Nanobody substitutions at a helical site on a tail assembly chaperone

A phenylalanine, the lone aromatic residue of the binding site, lay among leucines and valines on the helices of the target, the tail assembly chaperone from Actinoplanes rishiriensis. All structures and outcomes described here were predicted by computation, and none was measured in an experiment.

Target sequence: MPSFSLDDIRCAAEAKYGSTDIDLGSRIVKLLNPLRLPKTRRLALVAVQEKLNTEGADQEALLSEALTLVAESSPAAKALMSAVGDDLAVLVEIFARYSEGTQAGEASPSAG

Starting nanobody: QVQLVESGGGLVQAGGSLRLSCAASGATLSIVIMTWFRQAPGKEREFVAAVQWNGDPTTYLPSVKGRFTISRDNAKNTVYLQMSSLKPEDTAVYYCGGILYDKGQPPELYFYWGQGTQVTVSS

Predicted structure:
Amino acid sequence: MPSFSLDDIRCAAEAKYGSTDIDLGSRIVKLLNPLRLPKTRRLALVAVQEKLNTEGADQEALLSEALTLVAESSPAAKALMSAVGDDLAVLVEIFARYSEGTQAGEASPSAG
Amino acid sequence: QVQLVESGGGLVQAGGSLRLSCAASGATLSIVIMTWFRQAPGKEREFVAAVQWNGDPTTYLPSVKGRFTISRDNAKNTVYLQMSSLKPEDTAVYYCGGILYDKGQPPELYFYWGQGTQVTVSS
Repeated sequence: MPSFSLDDIRCAAEAKYGSTDIDLGSRIVKLLNPLRLPKTRRLALVAVQEKLNTEGADQEALLSEALTLVAESSPAAKALMSAVGDDLAVLVEIFARYSEGTQAGEASPSAG
Repeated sequence: QVQLVESGGGLVQAGGSLRLSCAASGATLSIVIMTWFRQAPGKEREFVAAVQWNGDPTTYLPSVKGRFTISRDNAKNTVYLQMSSLKPEDTAVYYCGGILYDKGQPPELYFYWGQGTQVTVSS
């Protein structure tokens, strides 16, 4: 009967649900797959997604909050958002790379 | 299923104009941001323009600012890129991209890409 060590299971999860790494030069910030987030952050991310199309929503701020919630730690989130500043092009590119990583191996939705 | 379909590419002489279109389709779309990117042969993809669906912040690659205008038609779920004063350096495949989802599904934010449309600017 095969048995699986917890360490082997963790390695398999990391390989399958890997992070998206953003190199700021001074450090690397890991954006975690939603399945690797603690429950409280997963629930917060769902709440952000539900707010995005409410009347009067600040969509750029909500997308920034979503990236903050998927960052590996609060210091990493702070470093990332400081590096992005108010540059929408950078924000969008990070989100695109993150979305591609969470859909690993999936080409069809991006092809349209 | 969310799909993005570009059109309007082609061959144009330097100094000329083209208008690209990108239509988003899905049952009950919720569009957050629509963008244009481009990729020239042998180069990395680069951001060109974005528009937030709730209105006004538009953002442009500095080299196209003043020459390109991104706009939207909410009734048609369509984003446009009006390109003028085109230069050979603008030659690339132009991709529509965006953050959007179908409201009839569980909330899930993805960035979607179109297939691209070729723009060739001859000198």

That residue, Phe95, formed a hydrophobic patch with the target's Leu52, Leu63 and Val92. The binder covered it largely with its first and third binding loops, CDR1 and CDR3, while CDR2 and the framework met the surrounding surface. Every substitution below was in the binder.

The first variant put aspartate in place of Ile31 in CDR1 and phenylalanine in place of Tyr101 in CDR3. It was predicted to bind worse than the start. Position 31 still only grazed target Gln59. Lacking tyrosine's hydroxyl, Phe101 gave up a hydrogen bond to target Asn53 and lay against target Gln49 and Leu52, possibly a poor exchange.

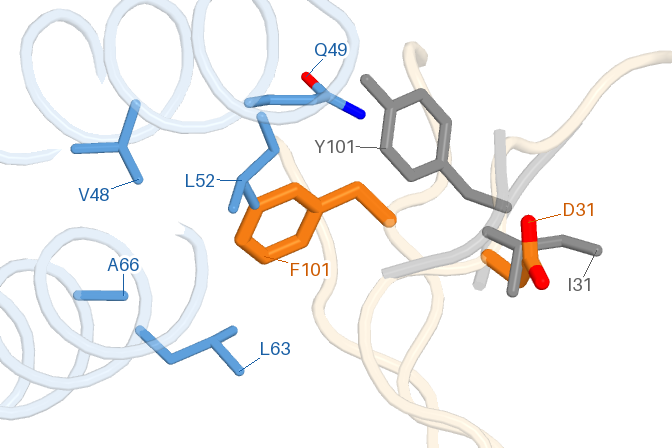
Phenylalanine in place of Tyr101 and aspartate in place of Ile31, with the old binder overlaid on the new pose, old side chains gray, new ones orange and target residues, including Gln49 and Leu52, blue. Dashes in these pictures mark polar contacts in a single prediction; the text counts only contacts that most of the models share.

In CDR3, aspartate in place of Phe111 and leucine in place of Tyr112 were predicted to weaken binding greatly. No reliable pose emerged. Tyr112 had made no steady contact, but Phe111 had rested on target Val92 and Ala96, where burying a charge would probably be costly.

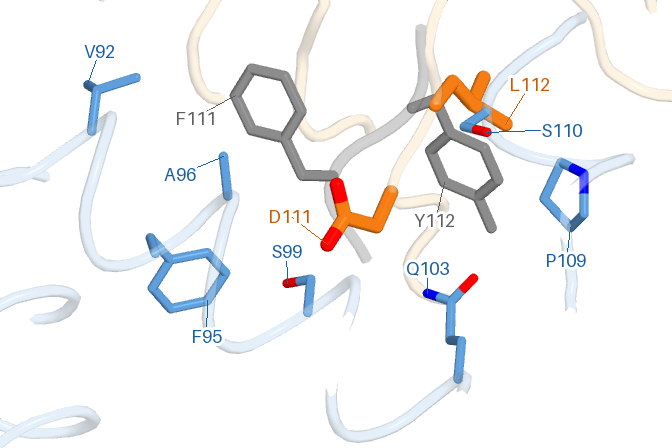
Aspartate in place of Phe111 and leucine in place of Tyr112, overlaid on the earlier pose near target Val92, Phe95 and Ala96.

Phenylalanine in place of Leu29, threonine in place of Ser30, isoleucine in place of Val32 and valine in place of Tyr101 were together predicted to improve binding, and this variant became the running best. In CDR1, Phe29 made no steady contact, Thr30 kept serine's hydrogen bond to target Asn53, and the longer Ile32 added target Leu52. Val101 traded a hydrogen bond for packing against target Leu52 and Asn53, while the binder's Pro106 and Pro107 met the same helix. Fuller coverage of that helix may explain the shared gain.

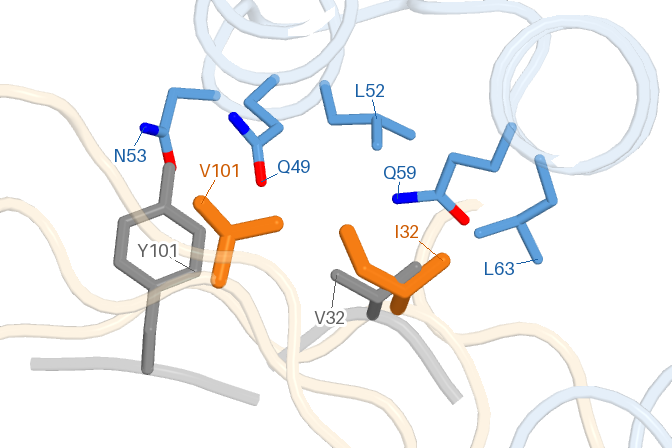
Isoleucine in place of Val32 and valine in place of Tyr101, beside target Leu52, Asn53 and Leu63.

Built on that design, the next variant carried aspartate in place of Ile32, valine in place of Thr35, tryptophan in place of Gln52 and tyrosine in place of Pro106. Predicted binding was sharply reduced, and the binder could not be placed with confidence. A charge beside the target leucines that Ile32 had covered, or a bulky ring where Gln52 had hydrogen-bonded to target Glu60, could have been responsible.

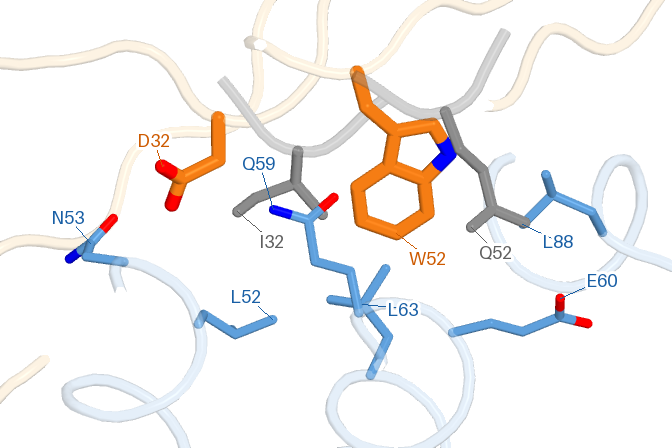
Tryptophan in place of Gln52 and aspartate in place of Ile32, near target Leu52, Glu60 and Leu63.

With leucine in place of both Asn54 and Phe111, the binder was predicted to bind far worse. Its pose was uncertain. In CDR2, leucine's side chain could not reproduce the hydrogen bond from Asn54 to the backbone of target Ala57, and at 111 it may have covered less than the ring had.

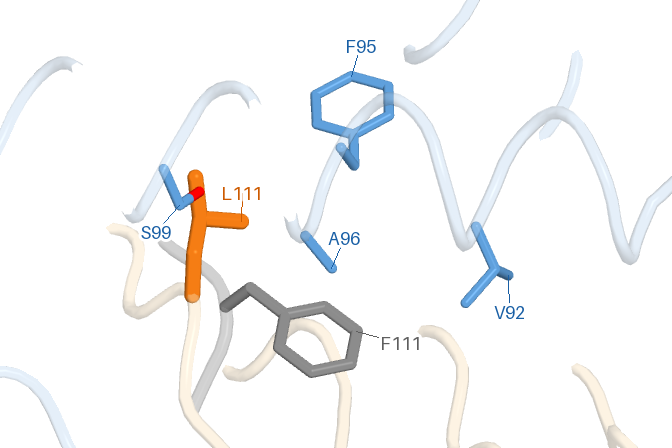
Leucine in place of Phe111, overlaid on the earlier pose beside target Val92, Phe95 and Ala96.

Tyrosine in place of Ile32, glutamine in place of Leu109, asparagine in place of Tyr110 and methionine in place of Tyr112 were predicted to impair binding. In CDR3, Leu109 had nestled among target Gln49, Leu52, Leu63 and Phe95, whereas glutamine, probably too polar for that hollow, only brushed target Thr102 and Gln103. The pose shifted, and Tyr32 gained a hydrogen bond to target Asn53 as the binder's Thr30 lost its own.

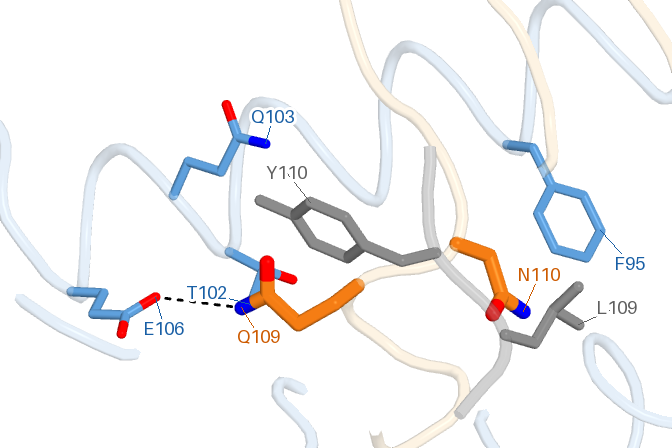
Glutamine in place of Leu109 and asparagine in place of Tyr110, with the old binder overlaid on the new pose near target Phe95, Thr102 and Gln103.

Another variant put asparagine in place of Leu109, histidine in place of Tyr110, leucine in place of Phe111 and methionine in place of Tyr112. Predicted binding was greatly reduced, with no dependable pose. Changing Leu109 and Phe111 together plausibly undermined CDR3's hydrophobic packing.

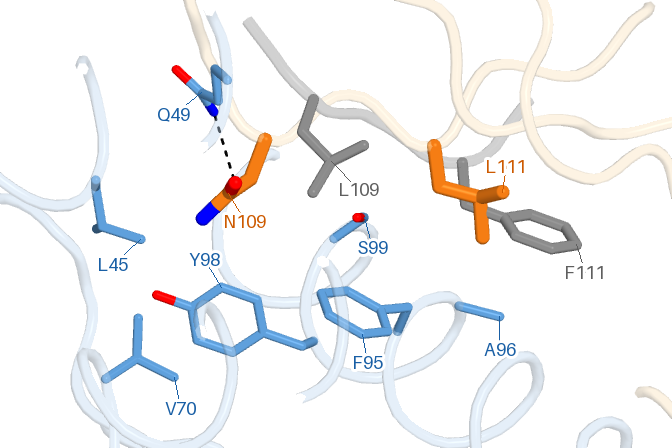
Asparagine in place of Leu109 and leucine in place of Phe111, near target Gln49, Phe95 and Ala96.

Asparagine in place of Thr35, methionine in place of Asn54, leucine in place of Ile99 and arginine in place of Tyr112 were predicted to weaken binding severely. Thr35 in CDR1 and Ile99 in CDR3 had both touched target Val92, so the fit there may have suffered, but the new pose was too uncertain to tell.

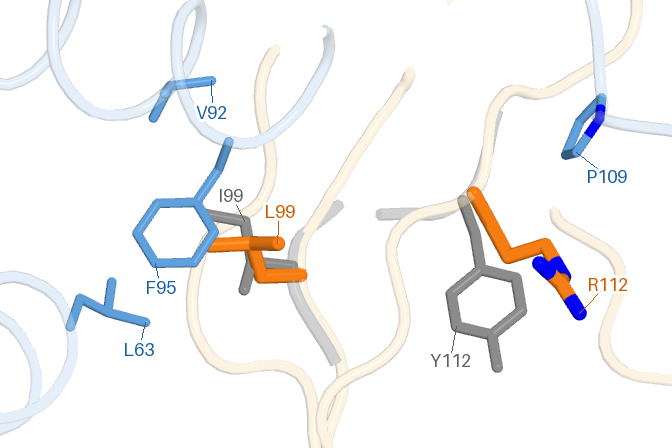
Leucine in place of Ile99 and arginine in place of Tyr112, overlaid on the earlier pose near target Leu63, Val92 and Phe95.

Next came phenylalanine in place of Trp53, glycine in place of Ile99, and proline in place of both Asn54 and Leu109. This variant was predicted to bind much worse and had no reliable pose. Ile99 and Leu109 had both covered target Leu63 and Phe95. Glycine probably left a gap there, and the prolines, which restrict the backbone, may have distorted their loops.

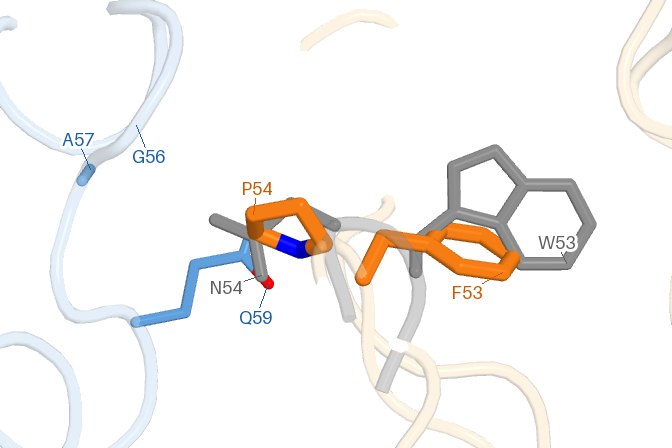
Proline in place of Asn54 and phenylalanine in place of Trp53, overlaid on the earlier pose near target Gly56, Ala57 and Gln59.

With valine in place of Ala50, tryptophan in place of Gln52, arginine in place of Glu108 and leucine in place of Phe111, predicted binding was heavily reduced. No trustworthy pose remained. Larger CDR2 side chains may have crowded target Leu88 and Glu60, though the missing ring at 111 was another candidate.

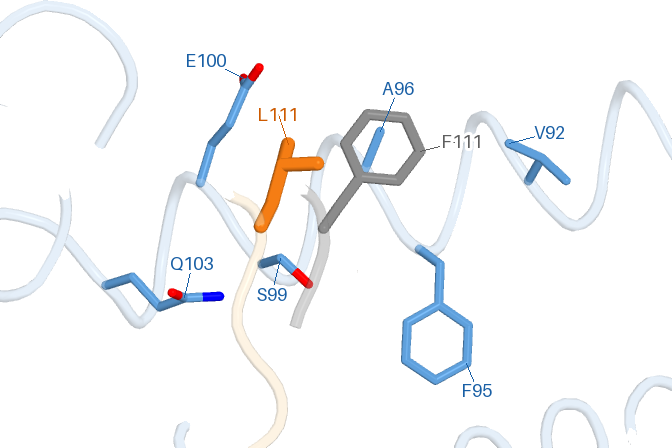
Leucine in place of Phe111, near target Val92, Phe95 and Ser99.

Tyrosine in place of Thr30, glycine in place of Ile32, leucine in place of Asp102 and lysine in place of Phe111 were predicted to impair binding greatly. The pose was again unresolved. Glycine removed a side chain that had lain on target Leu52 and Leu63, and lysine's charge probably suited target Val92 and Ala96 poorly.

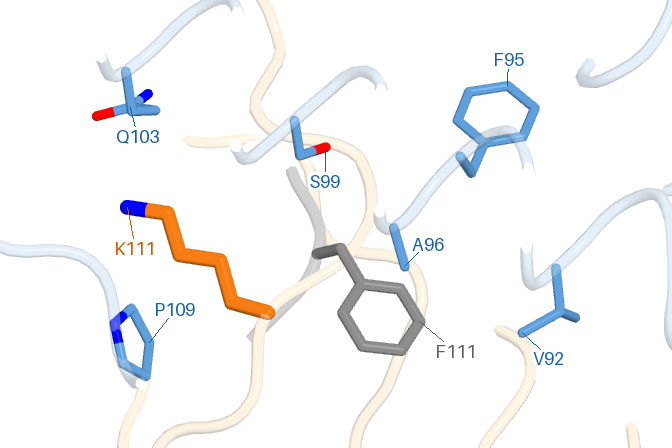
Lysine in place of Phe111, overlaid on the earlier pose beside target Val92, Phe95 and Ala96.

A variant with proline in place of Thr30 and phenylalanine in place of Tyr110 was predicted to bind far worse. Phe110 still lay against target Gln103, though no longer Ser99. Pro30 lost the hydrogen bond to target Asn53, and the binder's Ile32 and Ile33 lost target Leu63 and Val92, respectively, suggesting a disturbed CDR1.

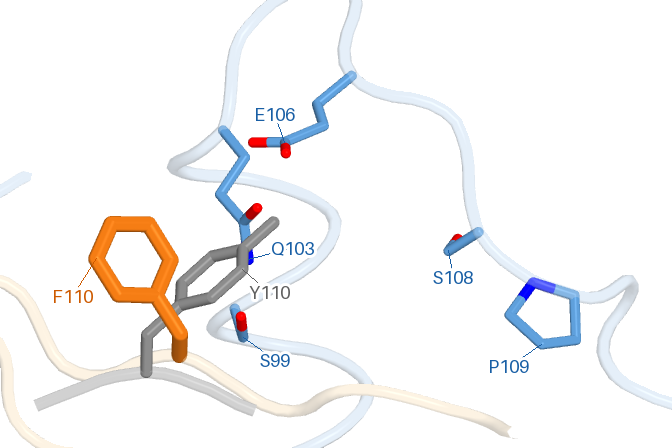
Phenylalanine in place of Tyr110, near target Ser99 and Gln103.

Valine in place of Ile99 and threonine in place of Tyr110 left predicted binding essentially unchanged, and neither was kept. The shorter Val99 retained target Leu63 but lost Val92 and Phe95, while Thr110 hydrogen-bonded to target Ser99 and Gln103, where tyrosine had packed. Loss and gain may have cancelled.

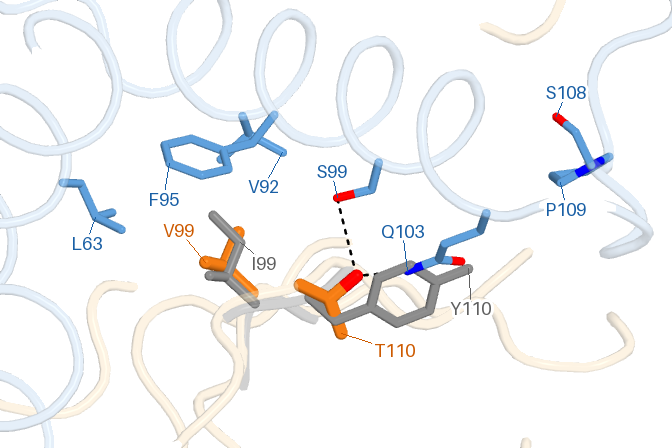
Threonine in place of Tyr110 and valine in place of Ile99, near target Leu63, Phe95, Ser99 and Gln103.

In CDR3, threonine in place of Asp102 and lysine in place of Glu108 were predicted to strengthen binding, and both entered the running best. Where aspartate had only grazed target Asn53, Thr102 made a backbone hydrogen bond to it, and the binder's Val101 gained target Gln49. Position 108 still just skimmed Gln49, so its contacts revealed no role for the charge reversal.

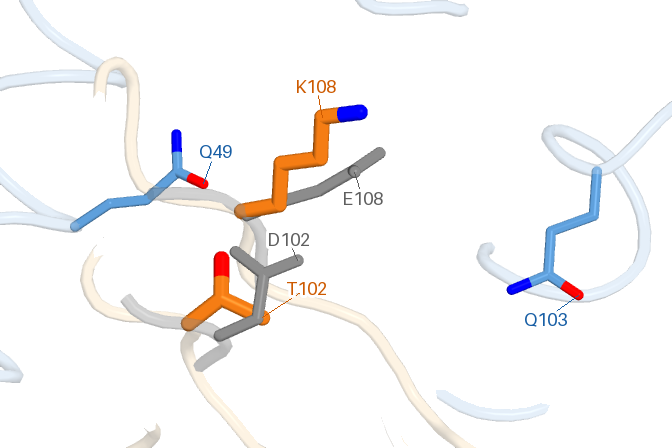
Threonine in place of Asp102 and lysine in place of Glu108, with target Gln49 and Gln103.

With glycine in place of both Pro57 in CDR2 and Tyr110 in CDR3, predicted binding was improved, giving a new running best. Gly57 lightly touched target Leu88, and Gly110 brushed target Ser99, giving up tyrosine's packing on Gln103. The binder's Gln52 settled against target Leu88, while its Ile33 loosened from target Leu63 and Leu88. These contacts did not clearly explain the gain, though glycine's flexibility may have eased the loops' fit.

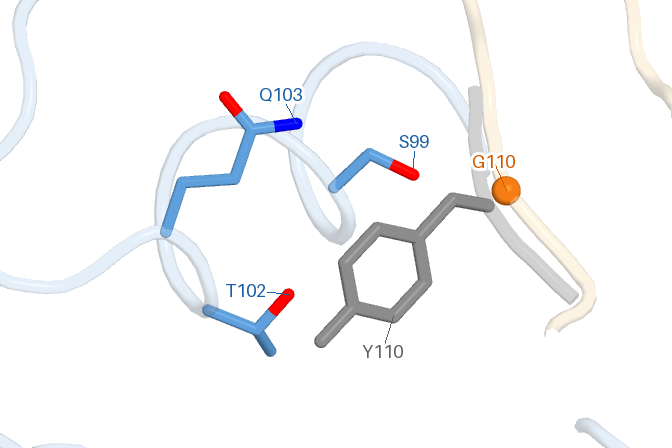
Glycine in place of Tyr110, near target Ser99, Thr102 and Gln103.

Leucine in place of Phe29 and phenylalanine in place of Thr30 were predicted to weaken binding relative to that design. Position 29 stayed peripheral. Phe30 lay against target Asn53 and Thr54 but lacked threonine's hydrogen-bonding hydroxyl. Binder residues 101 to 103 all lost contact with Asn53, suggesting that the ring displaced them.

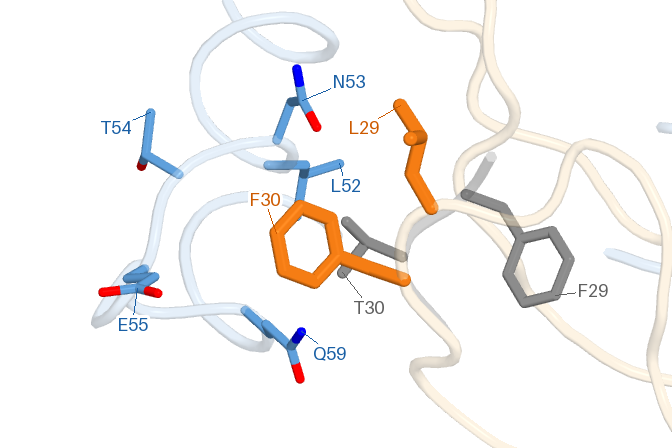
Phenylalanine in place of Thr30 and leucine in place of Phe29, near target Asn53 and Thr54.

Leucine in place of Ile33, aspartate in place of Thr102, proline in place of Lys103 and tyrosine in place of Gly110 were predicted to impair binding severely. The pose shifted. Leu33 sat more firmly on target Leu88 and Val92, and Tyr110 only grazed target Gln103. Positions 102 and 103 both let go of target Asn53, which may have outweighed any added packing.

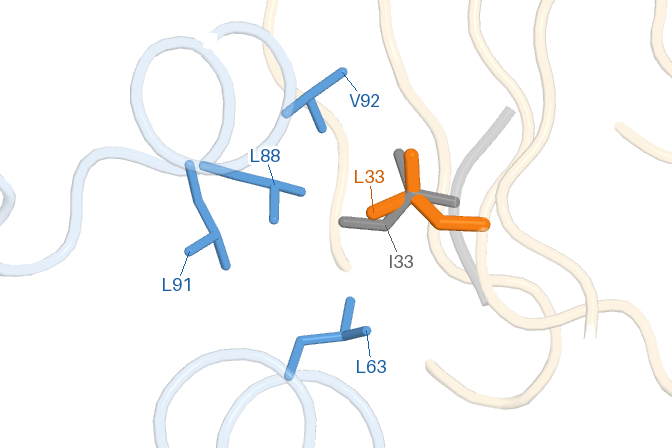
Leucine in place of Ile33, among target Leu63, Leu88, Leu91 and Val92.

With valine in place of Ile99 and isoleucine in place of Gly110, the binder was predicted to bind far worse. Val99 lost target Val92, and the binder's Gln52 and Lys103 lost their packing too. Unlike the threonine paired with Val99 earlier, Ile110 made only glancing contacts and had no hydroxyl for target Ser99 or Gln103, perhaps leaving the losses uncompensated.

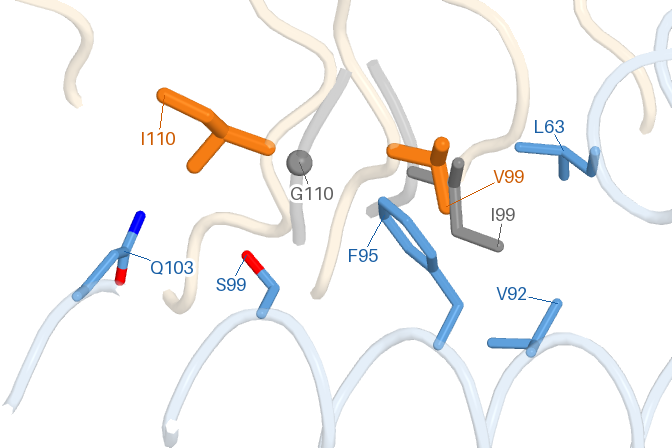
Valine in place of Ile99 and isoleucine in place of Gly110, near target Val92, Phe95 and Ser99.

Methionine in place of Thr35 and valine in place of Pro107 were predicted to weaken binding greatly. Met35 kept contact with target Val92 but may have crowded out the framework's Phe37, which lost it. In CDR3, Val107 retained target Glu50 but gave up the packing and backbone hydrogen bond with target Gln49, and the binder's Thr102 lost its bond to target Asn53. Proline's rigidity may have held this loop in shape.

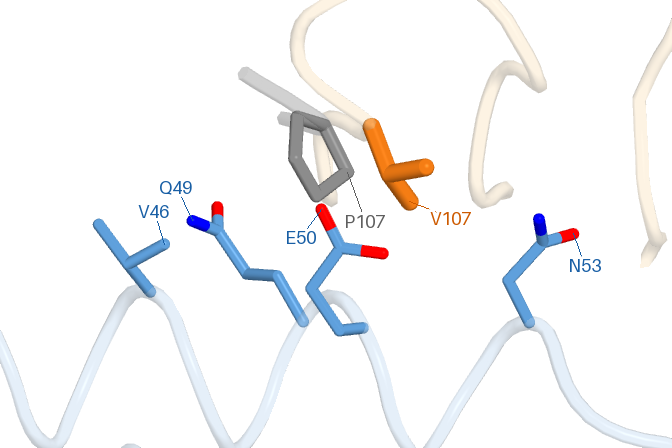
Valine in place of Pro107, near target Val46, Gln49, Glu50 and Asn53.

The best design overall was the variant that introduced the two glycines, and it was predicted to bind far better than the start. Its accumulated substitutions were Phe29, Thr30, Ile32, Gly57, Val101, Thr102, Lys108 and Gly110.

Final nanobody: QVQLVESGGGLVQAGGSLRLSCAASGATFTIIIMTWFRQAPGKEREFVAAVQWNGDGTTYLPSVKGRFTISRDNAKNTVYLQMSSLKPEDTAVYYCGGILVTKGQPPKLGFYWGQGTQVTVSS

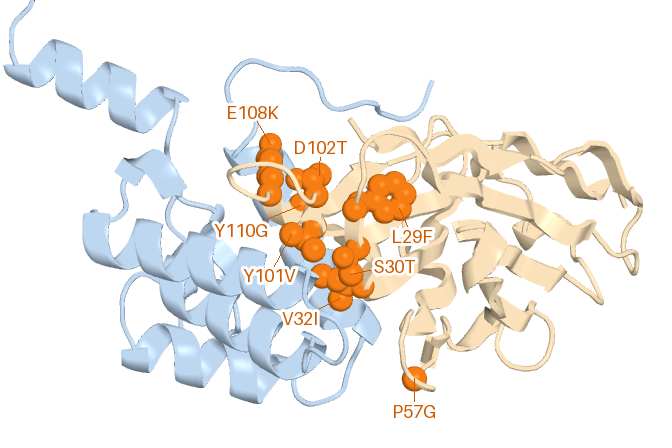
The whole final complex, with the target pale blue, the binder pale orange and side chains that differ from the start as orange spheres.

The predictions favored a hydrophobic core, with the binder's Ile32, Ile99, Leu109 and Phe111 covering the target's Leu52, Leu63, Val92 and Phe95. That meant branched aliphatic side chains at 32, 99 and 109, and an aromatic ring at 111. Along the target's Gln49 and Asn53, they favored a small hydroxyl side chain at binder position 30, a compact valine at 101, and backbone hydrogen bonds from Thr102, Pro107 and Leu109. Position 110 needed no large side chain. In the framework, Phe37 covered target Val92, while Arg45 and Trp113 offered a salt bridge and a hydrogen bond to target Glu100.

The predictions disfavored variants that put charge, polar side chains or glycine into the core, replaced Phe111, placed proline or a ring at 30, or pulled CDR3 away from target Asn53. Because every variant combined substitutions, these preferences remained inferences from recurring patterns.